Researcher: Which surface does this nanobody cover on its target, an RNA polymerase sigma factor 70 region 4 type 2 domain-containing protein?

Target: MVLALTVAEGLERLPKAQRQALVLRYYADLSVPTIARLLDVPEGTVKSRIHGAVATLRRELRDIRGTEA

Starting nanobody: QVQLVESGGGLVQPGGSLRLSCAASGFTFSDYIMGWFRQDPGKEREFVAALNGSDGHTAYADSVKGRFTISRDNAKNTLYLQMNNPKPEDTAVYYCARIVEPRVDGRIVPRTYWGQGTQVTVSS

In silico complex, binder last:
Amino acid sequence: MVLALTVAEGLERLPKAQRQALVLRYYADLSVPTIARLLDVPEGTVKSRIHGAVATLRRELRDIRGTEA
Amino acid sequence: QVQLVESGGGLVQPGGSLRLSCAASGFTFSDYIMGWFRQDPGKEREFVAALNGSDGHTAYADSVKGRFTISRDNAKNTLYLQMNNPKPEDTAVYYCARIVEPRVDGRIVPRTYWGQGTQVTVSS
Repeated sequence: MVLALTVAEGLERLPKAQRQALVLRYYADLSVPTIARLLDVPEGTVKSRIHGAVATLRRELRDIRGTEA
Repeated sequence: QVQLVESGGGLVQPGGSLRLSCAASGFTFSDYIMGWFRQDPGKEREFVAALNGSDGHTAYADSVKGRFTISRDNAKNTLYLQMNNPKPEDTAVYYCARIVEPRVDGRIVPRTYWGQGTQVTVSS
């Protein structure tokens, strides 16, 4: 059985708060200060959510591209 | 099924005011973050203002802060942009947007839904 992870599947595995921050940043192209105001959290929290989300996706996308095969 | 219809654009004089409306159908505002963006021909779309439908928090681009106000009427499922003291630099096509949660039918389909746009022209 081949386990293939797409960007969409990677997004689904993220905690909701991380996914929301990532989507606002990269799909809606909002700045970190803007996201912080919209979500009512400190900017550091937005940055940490995005960092965690990106790190997870980078690891999972490496798996998908077969660099481990 | 999701529709966003902007209206209220037109010609406005500097120092005047204009209110844009965005009537939404096919979804409920309180579940989403809604926004206004604008675009000149040949340029990338620029963020103007956003509103978190669940709790009412707002954010604005620095260029419009203190002059524009985003608001909503949940009963009418309508988003507004009140444009006070507009400047010639505010001339653009204004788009209403729903920022999509990245999930459709158990899959992530990340995209922003856009209206058709409404032209705002601030006279020189």

Modeller: A mostly helical face, with nonpolar patches bordered by charges. Numbering sequentially along each chain, the binder's CDR3 lies across target residues from Ala8 to Ala28, while CDR1, CDR2 and the framework cover Leu24, Leu30, Thr34 and Leu38. All structures and binding effects here are computed, not measured.

Researcher: Binder Ile108 rests on target Ala8 and Glu12, and Thr112 grazes Tyr27 and Ala28. Do Ile108Val and Thr112Ile strengthen or weaken the predicted complex?

Modeller: They strengthen it, making this the baseline. Val108 keeps Glu12, and Ile112 packs against Tyr27 and Ala28. Replacing a hydroxyl with hydrocarbon probably suits that nonpolar patch, though neither mutation is isolated.

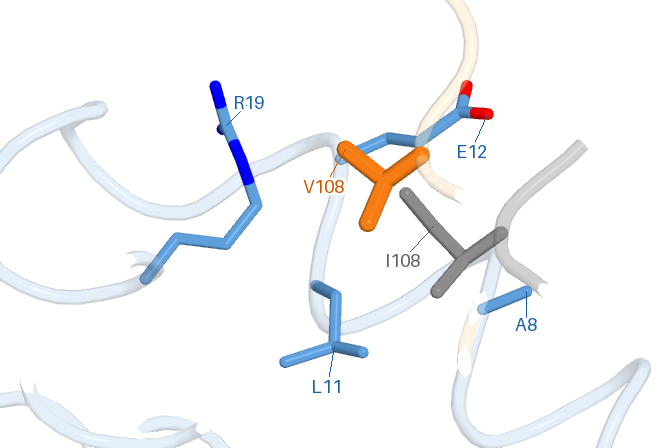
Ile108Val near Ala8, Leu11, Glu12 and Arg19, with the old side chain gray, the new orange and target residues blue. Dashes in these pictures mark polar contacts in a single prediction; the description keeps to bonds found in a majority of the models.

Researcher: Suppose Thr58Phe and Val100Met were present. Thr58 skims target Arg37 and Leu38, and Val100 skims Val23. Would predicted binding be poorer?

Modeller: No, about as good, so the baseline stays. Phe58 remains peripheral, and Met100 settles against Gln20 and Val23 without evident benefit.

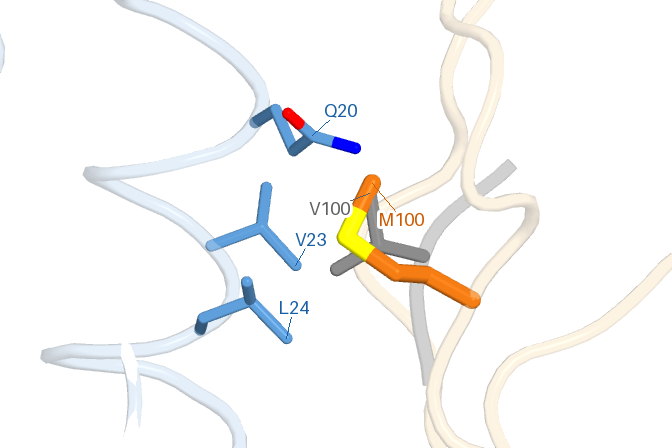
Val100Met beside target Gln20, Val23 and Leu24.

Researcher: Pro110 sits on target Leu11 and Tyr27, and Ile112 on Tyr27 and Ala28. With Pro110Gln and Ile112Arg, is predicted binding stronger or weaker?

Modeller: Weaker. Gln110 only brushes Tyr27, and Arg112 hydrogen-bonds to that residue's backbone. The bond probably cannot repay the lost nonpolar packing.

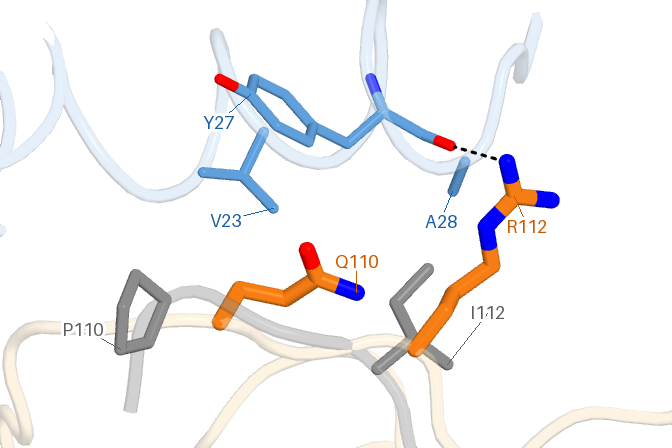
Pro110Gln and Ile112Arg near target Val23, Tyr27 and Ala28, with the old binder laid onto the new pose.

Researcher: Asn52 lightly touches target Leu38 and Leu39, and Glu101 is just within reach of Arg19 and Gln20. What do Asn52Ile and Glu101Ser do to the complex?

Modeller: They are predicted to weaken it greatly, leaving no reliable pose. Isoleucine cannot make the side-chain hydrogen bond to Leu38's backbone that Asn52 makes in the starting design, which may matter.

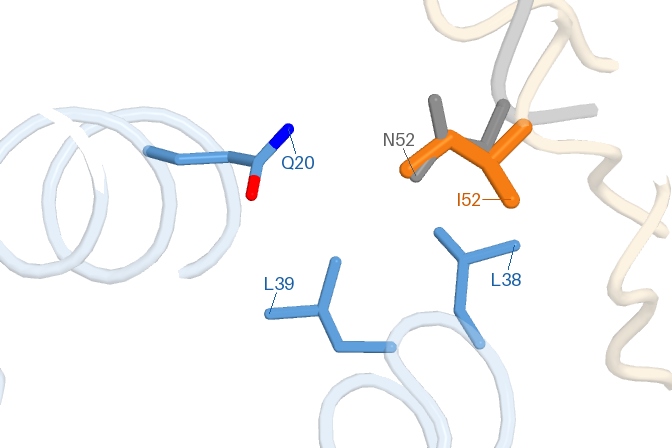
Asn52Ile beside target Gln20, Leu38 and Leu39.

Researcher: Gly106 grazes target Glu12, and Arg111 has no lasting contact. Would Gly106Asn and Arg111Asn make a poorer binder?

Modeller: No, it is predicted to be about as good, and the baseline stays. Asn106 has no stable partner. Asn111 packs on Tyr27 as binder Pro110 loses it, perhaps an even trade.

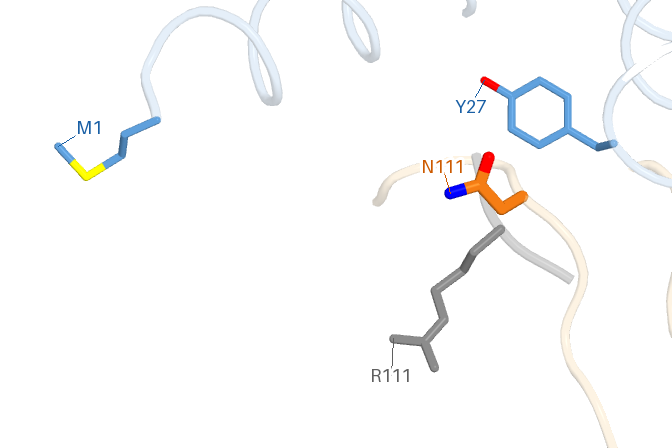
Arg111Asn with target Met1 and Tyr27.

Researcher: Now Asn52Trp, Arg103Lys, Val108His and Pro110Phe. Asn52 skims target Leu38 and Leu39, Arg103 skims Glu12, Val108 rests on Glu12, and Pro110 on Leu11 and Tyr27. Stronger or weaker?

Modeller: Much weaker in the prediction, with no dependable placement. The new rings may crowd sites suited to smaller residues.

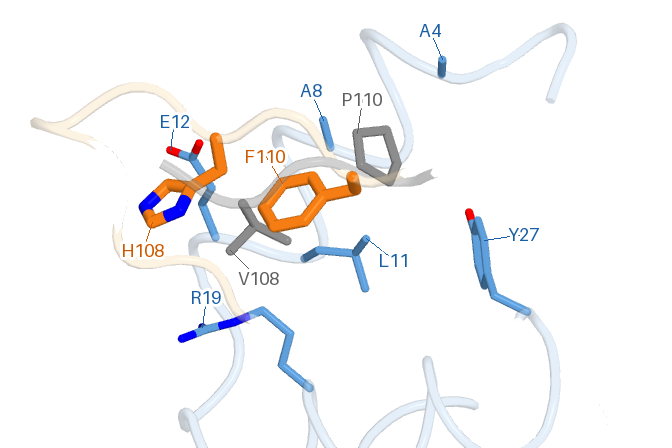
Pro110Phe and Val108His near target Leu11, Glu12 and Tyr27, with the variant laid onto the earlier pose.

Researcher: His57 packs against and hydrogen-bonds to target Asp40. Asn52 grazes Leu38 and Leu39, Ile99 grazes Val23, Leu24 and Ala28, and Arg103 grazes Glu12. How do Asn52Asp, His57Arg, Ile99Pro and Arg103Pro affect the complex?

Modeller: They weaken it sharply in the model, and its arrangement is uncertain. Prolines restrict the backbone and could distort CDR3, but the CDR2 mutations may contribute.

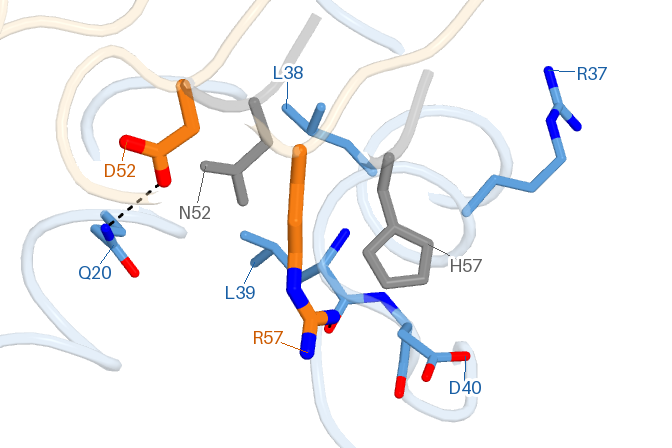
His57Arg and Asn52Asp near target Leu38, Leu39 and Asp40.

Researcher: Leu51 hardly meets target Leu38, while Pro110 lies on Leu11 and Tyr27. Would Leu51Pro and Pro110Arg make a poorer binder?

Modeller: Yes, a far poorer one by prediction, without a convincing pose. Proline could disrupt the strand entering CDR2, and arginine brings charge to a nonpolar patch.

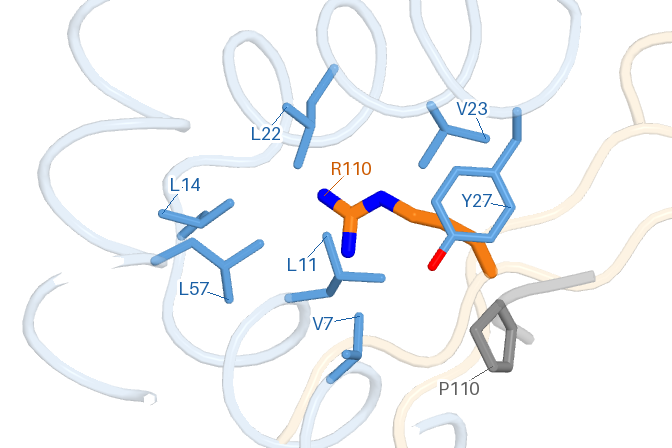
Pro110Arg near target Leu11, Val23 and Tyr27, with the variant laid onto the earlier pose.

Researcher: Neither Pro102 nor Arg107 holds a steady target contact. With Pro102Ile and Arg107Gly, is predicted binding stronger or weaker?

Modeller: Stronger, and this becomes the baseline. Ile102 still has no steady partner, and Gly107 skims target Ala8, Glu9 and Glu12. Elsewhere, binder Arg103 gains a salt bridge with Glu12, Pro110 packs on Val23, and Asn52 on Leu38. Dropping proline and adding glycine may let CDR3 settle more favorably.

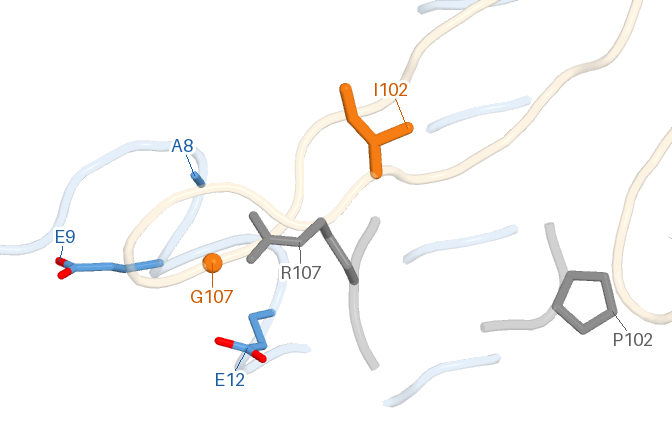
Arg107Gly and Pro102Ile with target Ala8, Glu9 and Glu12, the old binder laid onto the new pose.

Researcher: Take Ile99Phe, Gly107Arg, Pro110Leu and Arg111Tyr. Ile99 rests on target Leu24, and Gly107 skims Ala8, Glu9 and Glu12. Pro110 packs on Val23 and Tyr27, with a backbone hydrogen bond to Tyr27, which Arg111 grazes. Do they strengthen or weaken the complex?

Modeller: They weaken it greatly in the prediction, and no trustworthy pose emerges. Phenylalanine and leucine are nonpolar too, so shape may matter, as may losing the glycine.

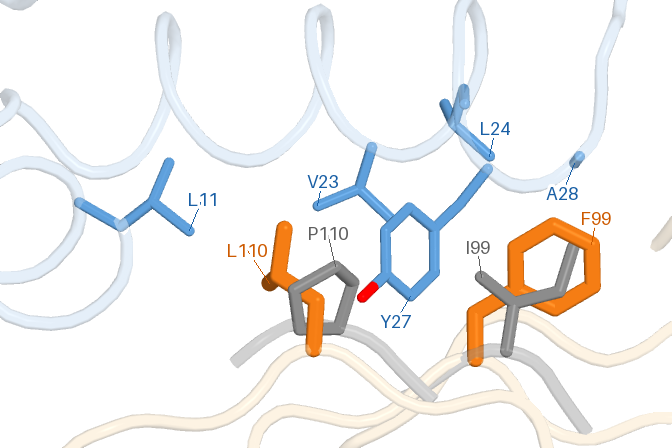
Pro110Leu and Ile99Phe near target Val23, Leu24 and Tyr27.

Researcher: Ile33 lies against target Leu24 and Leu38, and Arg103 pairs with Glu12. Would Ile33Arg and Arg103Tyr make a poorer binder?

Modeller: Yes, much poorer as modelled, with no reliable placement. Arginine would put a charge against leucines, and tyrosine cannot form the salt bridge.

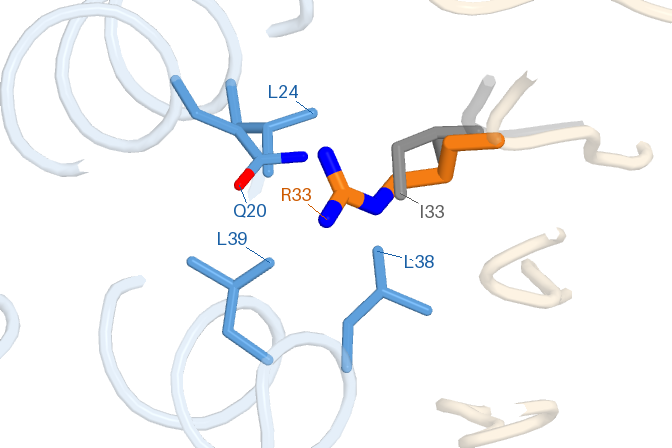
Ile33Arg near target Leu24 and Leu38, with the variant laid onto the earlier pose.

Researcher: Ile33Thr changes that same leucine contact, alongside Thr58Lys, where threonine skims target Arg37 and Leu38. Stronger or weaker?

Modeller: Far weaker by prediction. Thr33 only brushes the leucines, and Lys58 stays peripheral. The pose shifts, with binder Pro110 gaining Leu11 and Val108 losing Arg19. Threonine is probably too small and polar here, though lysine near Arg37 might also hurt.

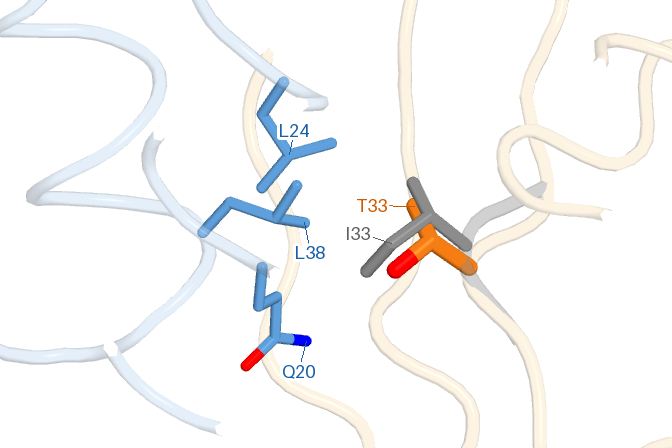
Ile33Thr beside target Gln20, Leu24 and Leu38.

Researcher: Leu51 grazes target Leu38, and Ala59 packs on Thr34 and Leu38. Do Leu51Ile and Ala59Val strengthen or weaken the predicted complex?

Modeller: They weaken it greatly, leaving the pose uncertain. Both look conservative, but Ala59 may have no room for a branched side chain.

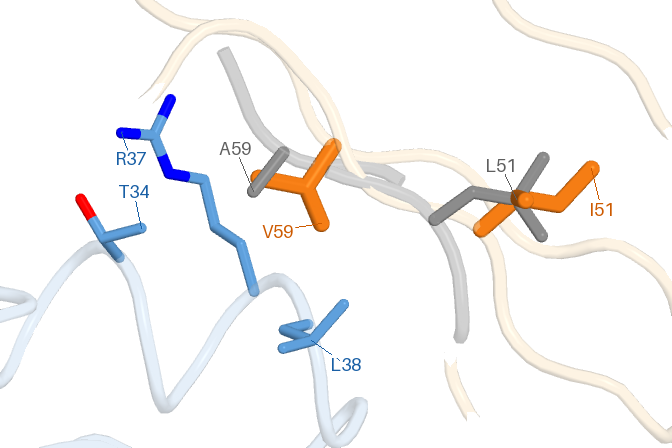
Ala59Val and Leu51Ile near target Thr34, Arg37 and Leu38.

Researcher: Suppose Arg103Tyr came with Ile112Trp. Arg103 bridges to target Glu12, and Ile112 covers Tyr27 and Ala28. Would predicted binding be poorer?

Modeller: Yes. Trp112 keeps both partners, but Tyr103 merely grazes Lys16. Binder Val100 and Glu101 gain contacts around Gln20, while Asn52, His57 and Ile99 lose interactions with Leu38, Asp40 and Leu24 respectively. The missing salt bridge is a likely cause. The larger loss with Ile33Arg and Arg103Tyr suggests that position 33 adds its own penalty.

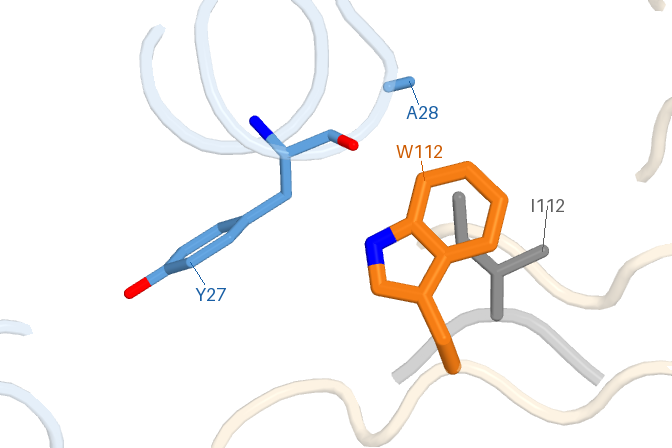
Ile112Trp beside target Tyr27 and Ala28.

Researcher: With Ile33Asn and Arg103Gln, again changing the contacts to target Leu24, Leu38 and Glu12, is predicted binding stronger or weaker?

Modeller: Much weaker. Asn33 keeps Leu38 but loses Leu24, and Gln103 only hydrogen-bonds to Glu12. Binder Lys65 is no longer near the like-charged Arg37, but that apparently cannot offset reduced packing and a lost charge pair.

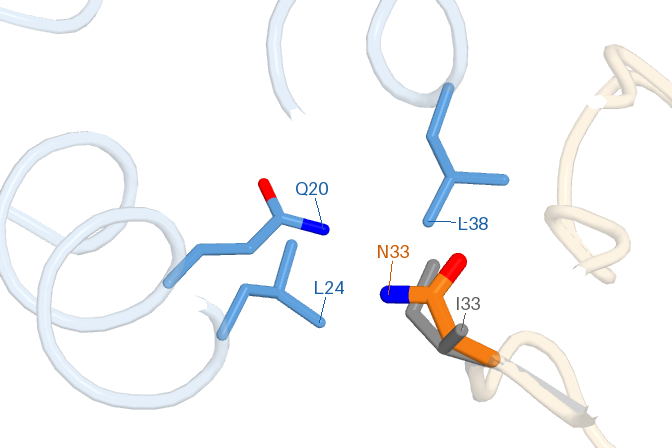
Ile33Asn beside target Gln20, Leu24 and Leu38.

Researcher: Consider Phe29Ser, Asp31Asn, Glu101Thr and Val108Ile. Phe29 and Asp31 lack steady contacts. Glu101 packs and forms a salt bridge with target Arg19. Val108 rests on Leu11, Glu12 and Arg19, its backbone hydrogen-bonded to Ala8's. What happens to the complex?

Modeller: It is predicted to strengthen, giving a new baseline. Ser29 has no steady partner, Asn31 brushes Lys16, and Thr101 brushes Val23. Ile108 keeps Ala8, Glu12 and Arg19. Binder Ile99 gains Ala28, while Ile33 and Asn52 lose their packing on Leu38. These contacts do not readily explain the gain, but the Arg19 salt bridge appears dispensable.

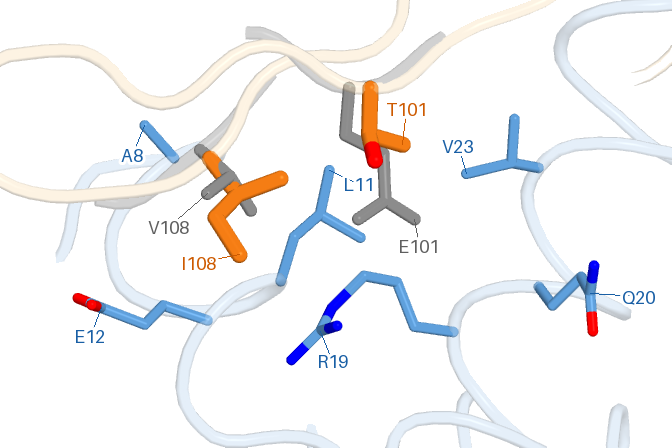
Val108Ile and Glu101Thr near target Ala8, Glu12, Arg19 and Val23.

Researcher: Ile33 sits on target Leu24, Asp55 grazes Leu38, and Thr101 grazes Val23. His57 packs on Leu38 and Asp40, hydrogen-bonding to the latter. Would Ile33Ala, Asp55Ser, His57Phe and Thr101Arg make a poorer binder?

Modeller: Yes, far poorer in the model, with no credible pose. Alanine probably leaves a gap at Leu24, and phenylalanine cannot replace histidine's hydrogen bond.

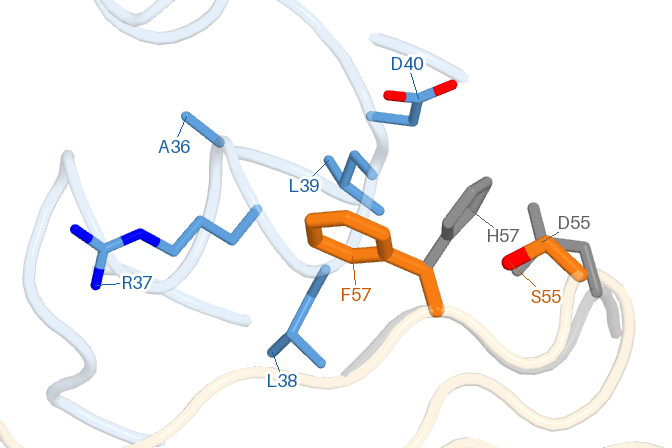
His57Phe and Asp55Ser near target Leu38 and Asp40, with the variant laid onto the earlier pose.

Researcher: Now Thr101Leu, Arg103Glu, Gly107Arg and Ile108Val. Thr101 skims target Val23, Arg103 pairs with Glu12, and Gly107 skims Ala8, Glu9 and Glu12. Ile108 bonds to Ala8's backbone and rests on Glu12 and Arg19. Stronger or weaker?

Modeller: Much weaker by prediction. Leu101 grazes Arg19 and Val23, Glu103 has no steady partner, and Arg107 packs on Glu12. Val108's backbone bonds to Glu12 instead of Ala8. Charge reversal at 103 is a likely cause, since earlier baselines accommodate Arg107 and Val108.

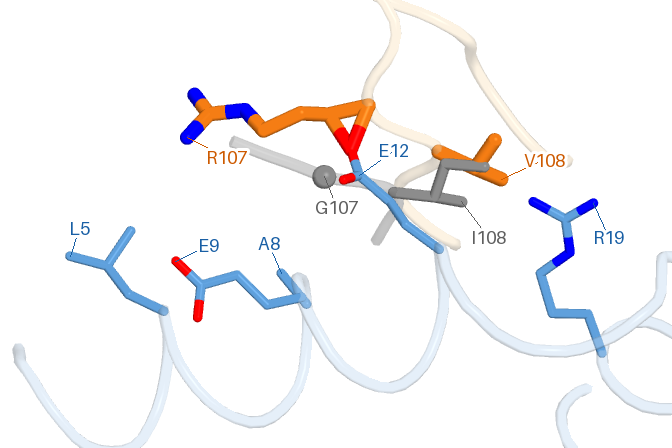
Ile108Val and Gly107Arg near target Ala8, Glu9, Glu12 and Arg19.

Researcher: Pro110 packs on target Val23 and Tyr27, with a backbone hydrogen bond to Tyr27, which Arg111 skims. Do Pro110Arg and Arg111Thr strengthen or weaken the predicted complex?

Modeller: They weaken it. Arg110 has no lasting contact, and Thr111 takes over Val23 and Tyr27. Binder Thr101 gains Arg19 and Gln20, and Ile102 gains Leu11, but Ala59's packing on Thr34, His57's bond to Asp40 and Arg103's salt bridge disappear. Losing proline may rearrange CDR3 and unsettle the wider interface.

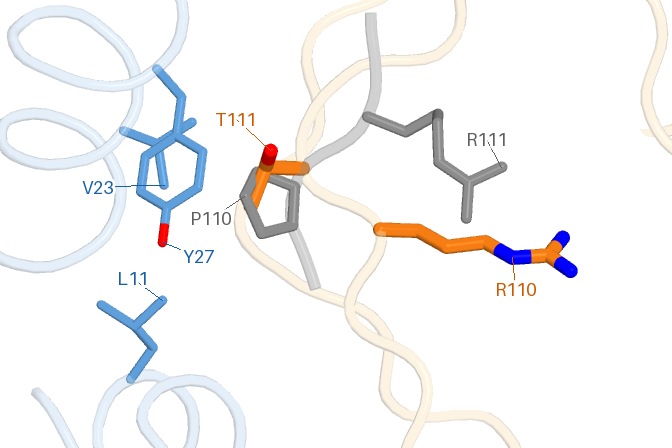
Pro110Arg and Arg111Thr near target Leu11, Val23 and Tyr27.

Researcher: Which design is best overall?

Modeller: The current baseline, carrying Phe29Ser, Asp31Asn, Glu101Thr, Pro102Ile, Arg107Gly and Thr112Ile, with position 108 back to isoleucine. It is predicted to bind far better than the start, with moderate confidence in the interface.

Final nanobody: QVQLVESGGGLVQPGGSLRLSCAASGFTSSNYIMGWFRQDPGKEREFVAALNGSDGHTAYADSVKGRFTISRDNAKNTLYLQMNNPKPEDTAVYYCARIVTIRVDGGIVPRIYWGQGTQVTVSS

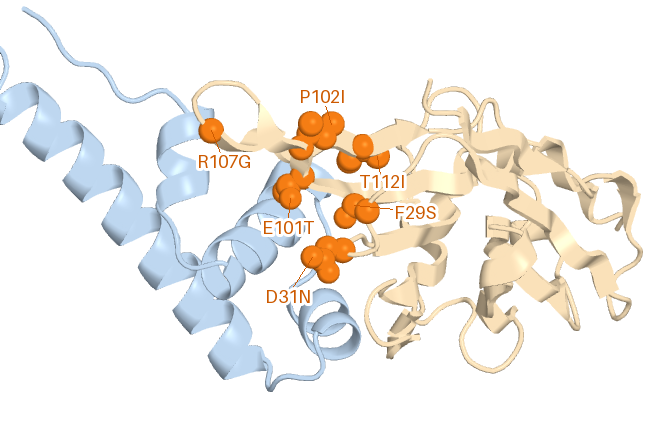
The final complex, target pale blue and binder pale orange, with side chains that differ from the start as orange spheres.

Researcher: What does this target want from a binder?

Modeller: The predictions favor well-fitted nonpolar side chains: binder Ile33 and Ile99 on target Leu24, Pro110 on Val23 and Tyr27, and Ile112 on Tyr27 and Ala28. Small Ala50 and Ala59 meet Leu38, and Phe37 and Phe47, never varied, cover Leu30. Around these, they favor Arg103 paired with Glu12, His57 bonded to Asp40, and Asn52 bonded to Leu38's backbone. Position 107 suits glycine, and 108 a branched aliphatic residue whose backbone reaches Ala8.

Since mutations always come in groups, individual credit remains an inference. Still, the predictions argue against small or polar residues at 33, replacing Asn52, Arg103 or Pro110, enlarging Ala59, and putting proline at 51 or 99.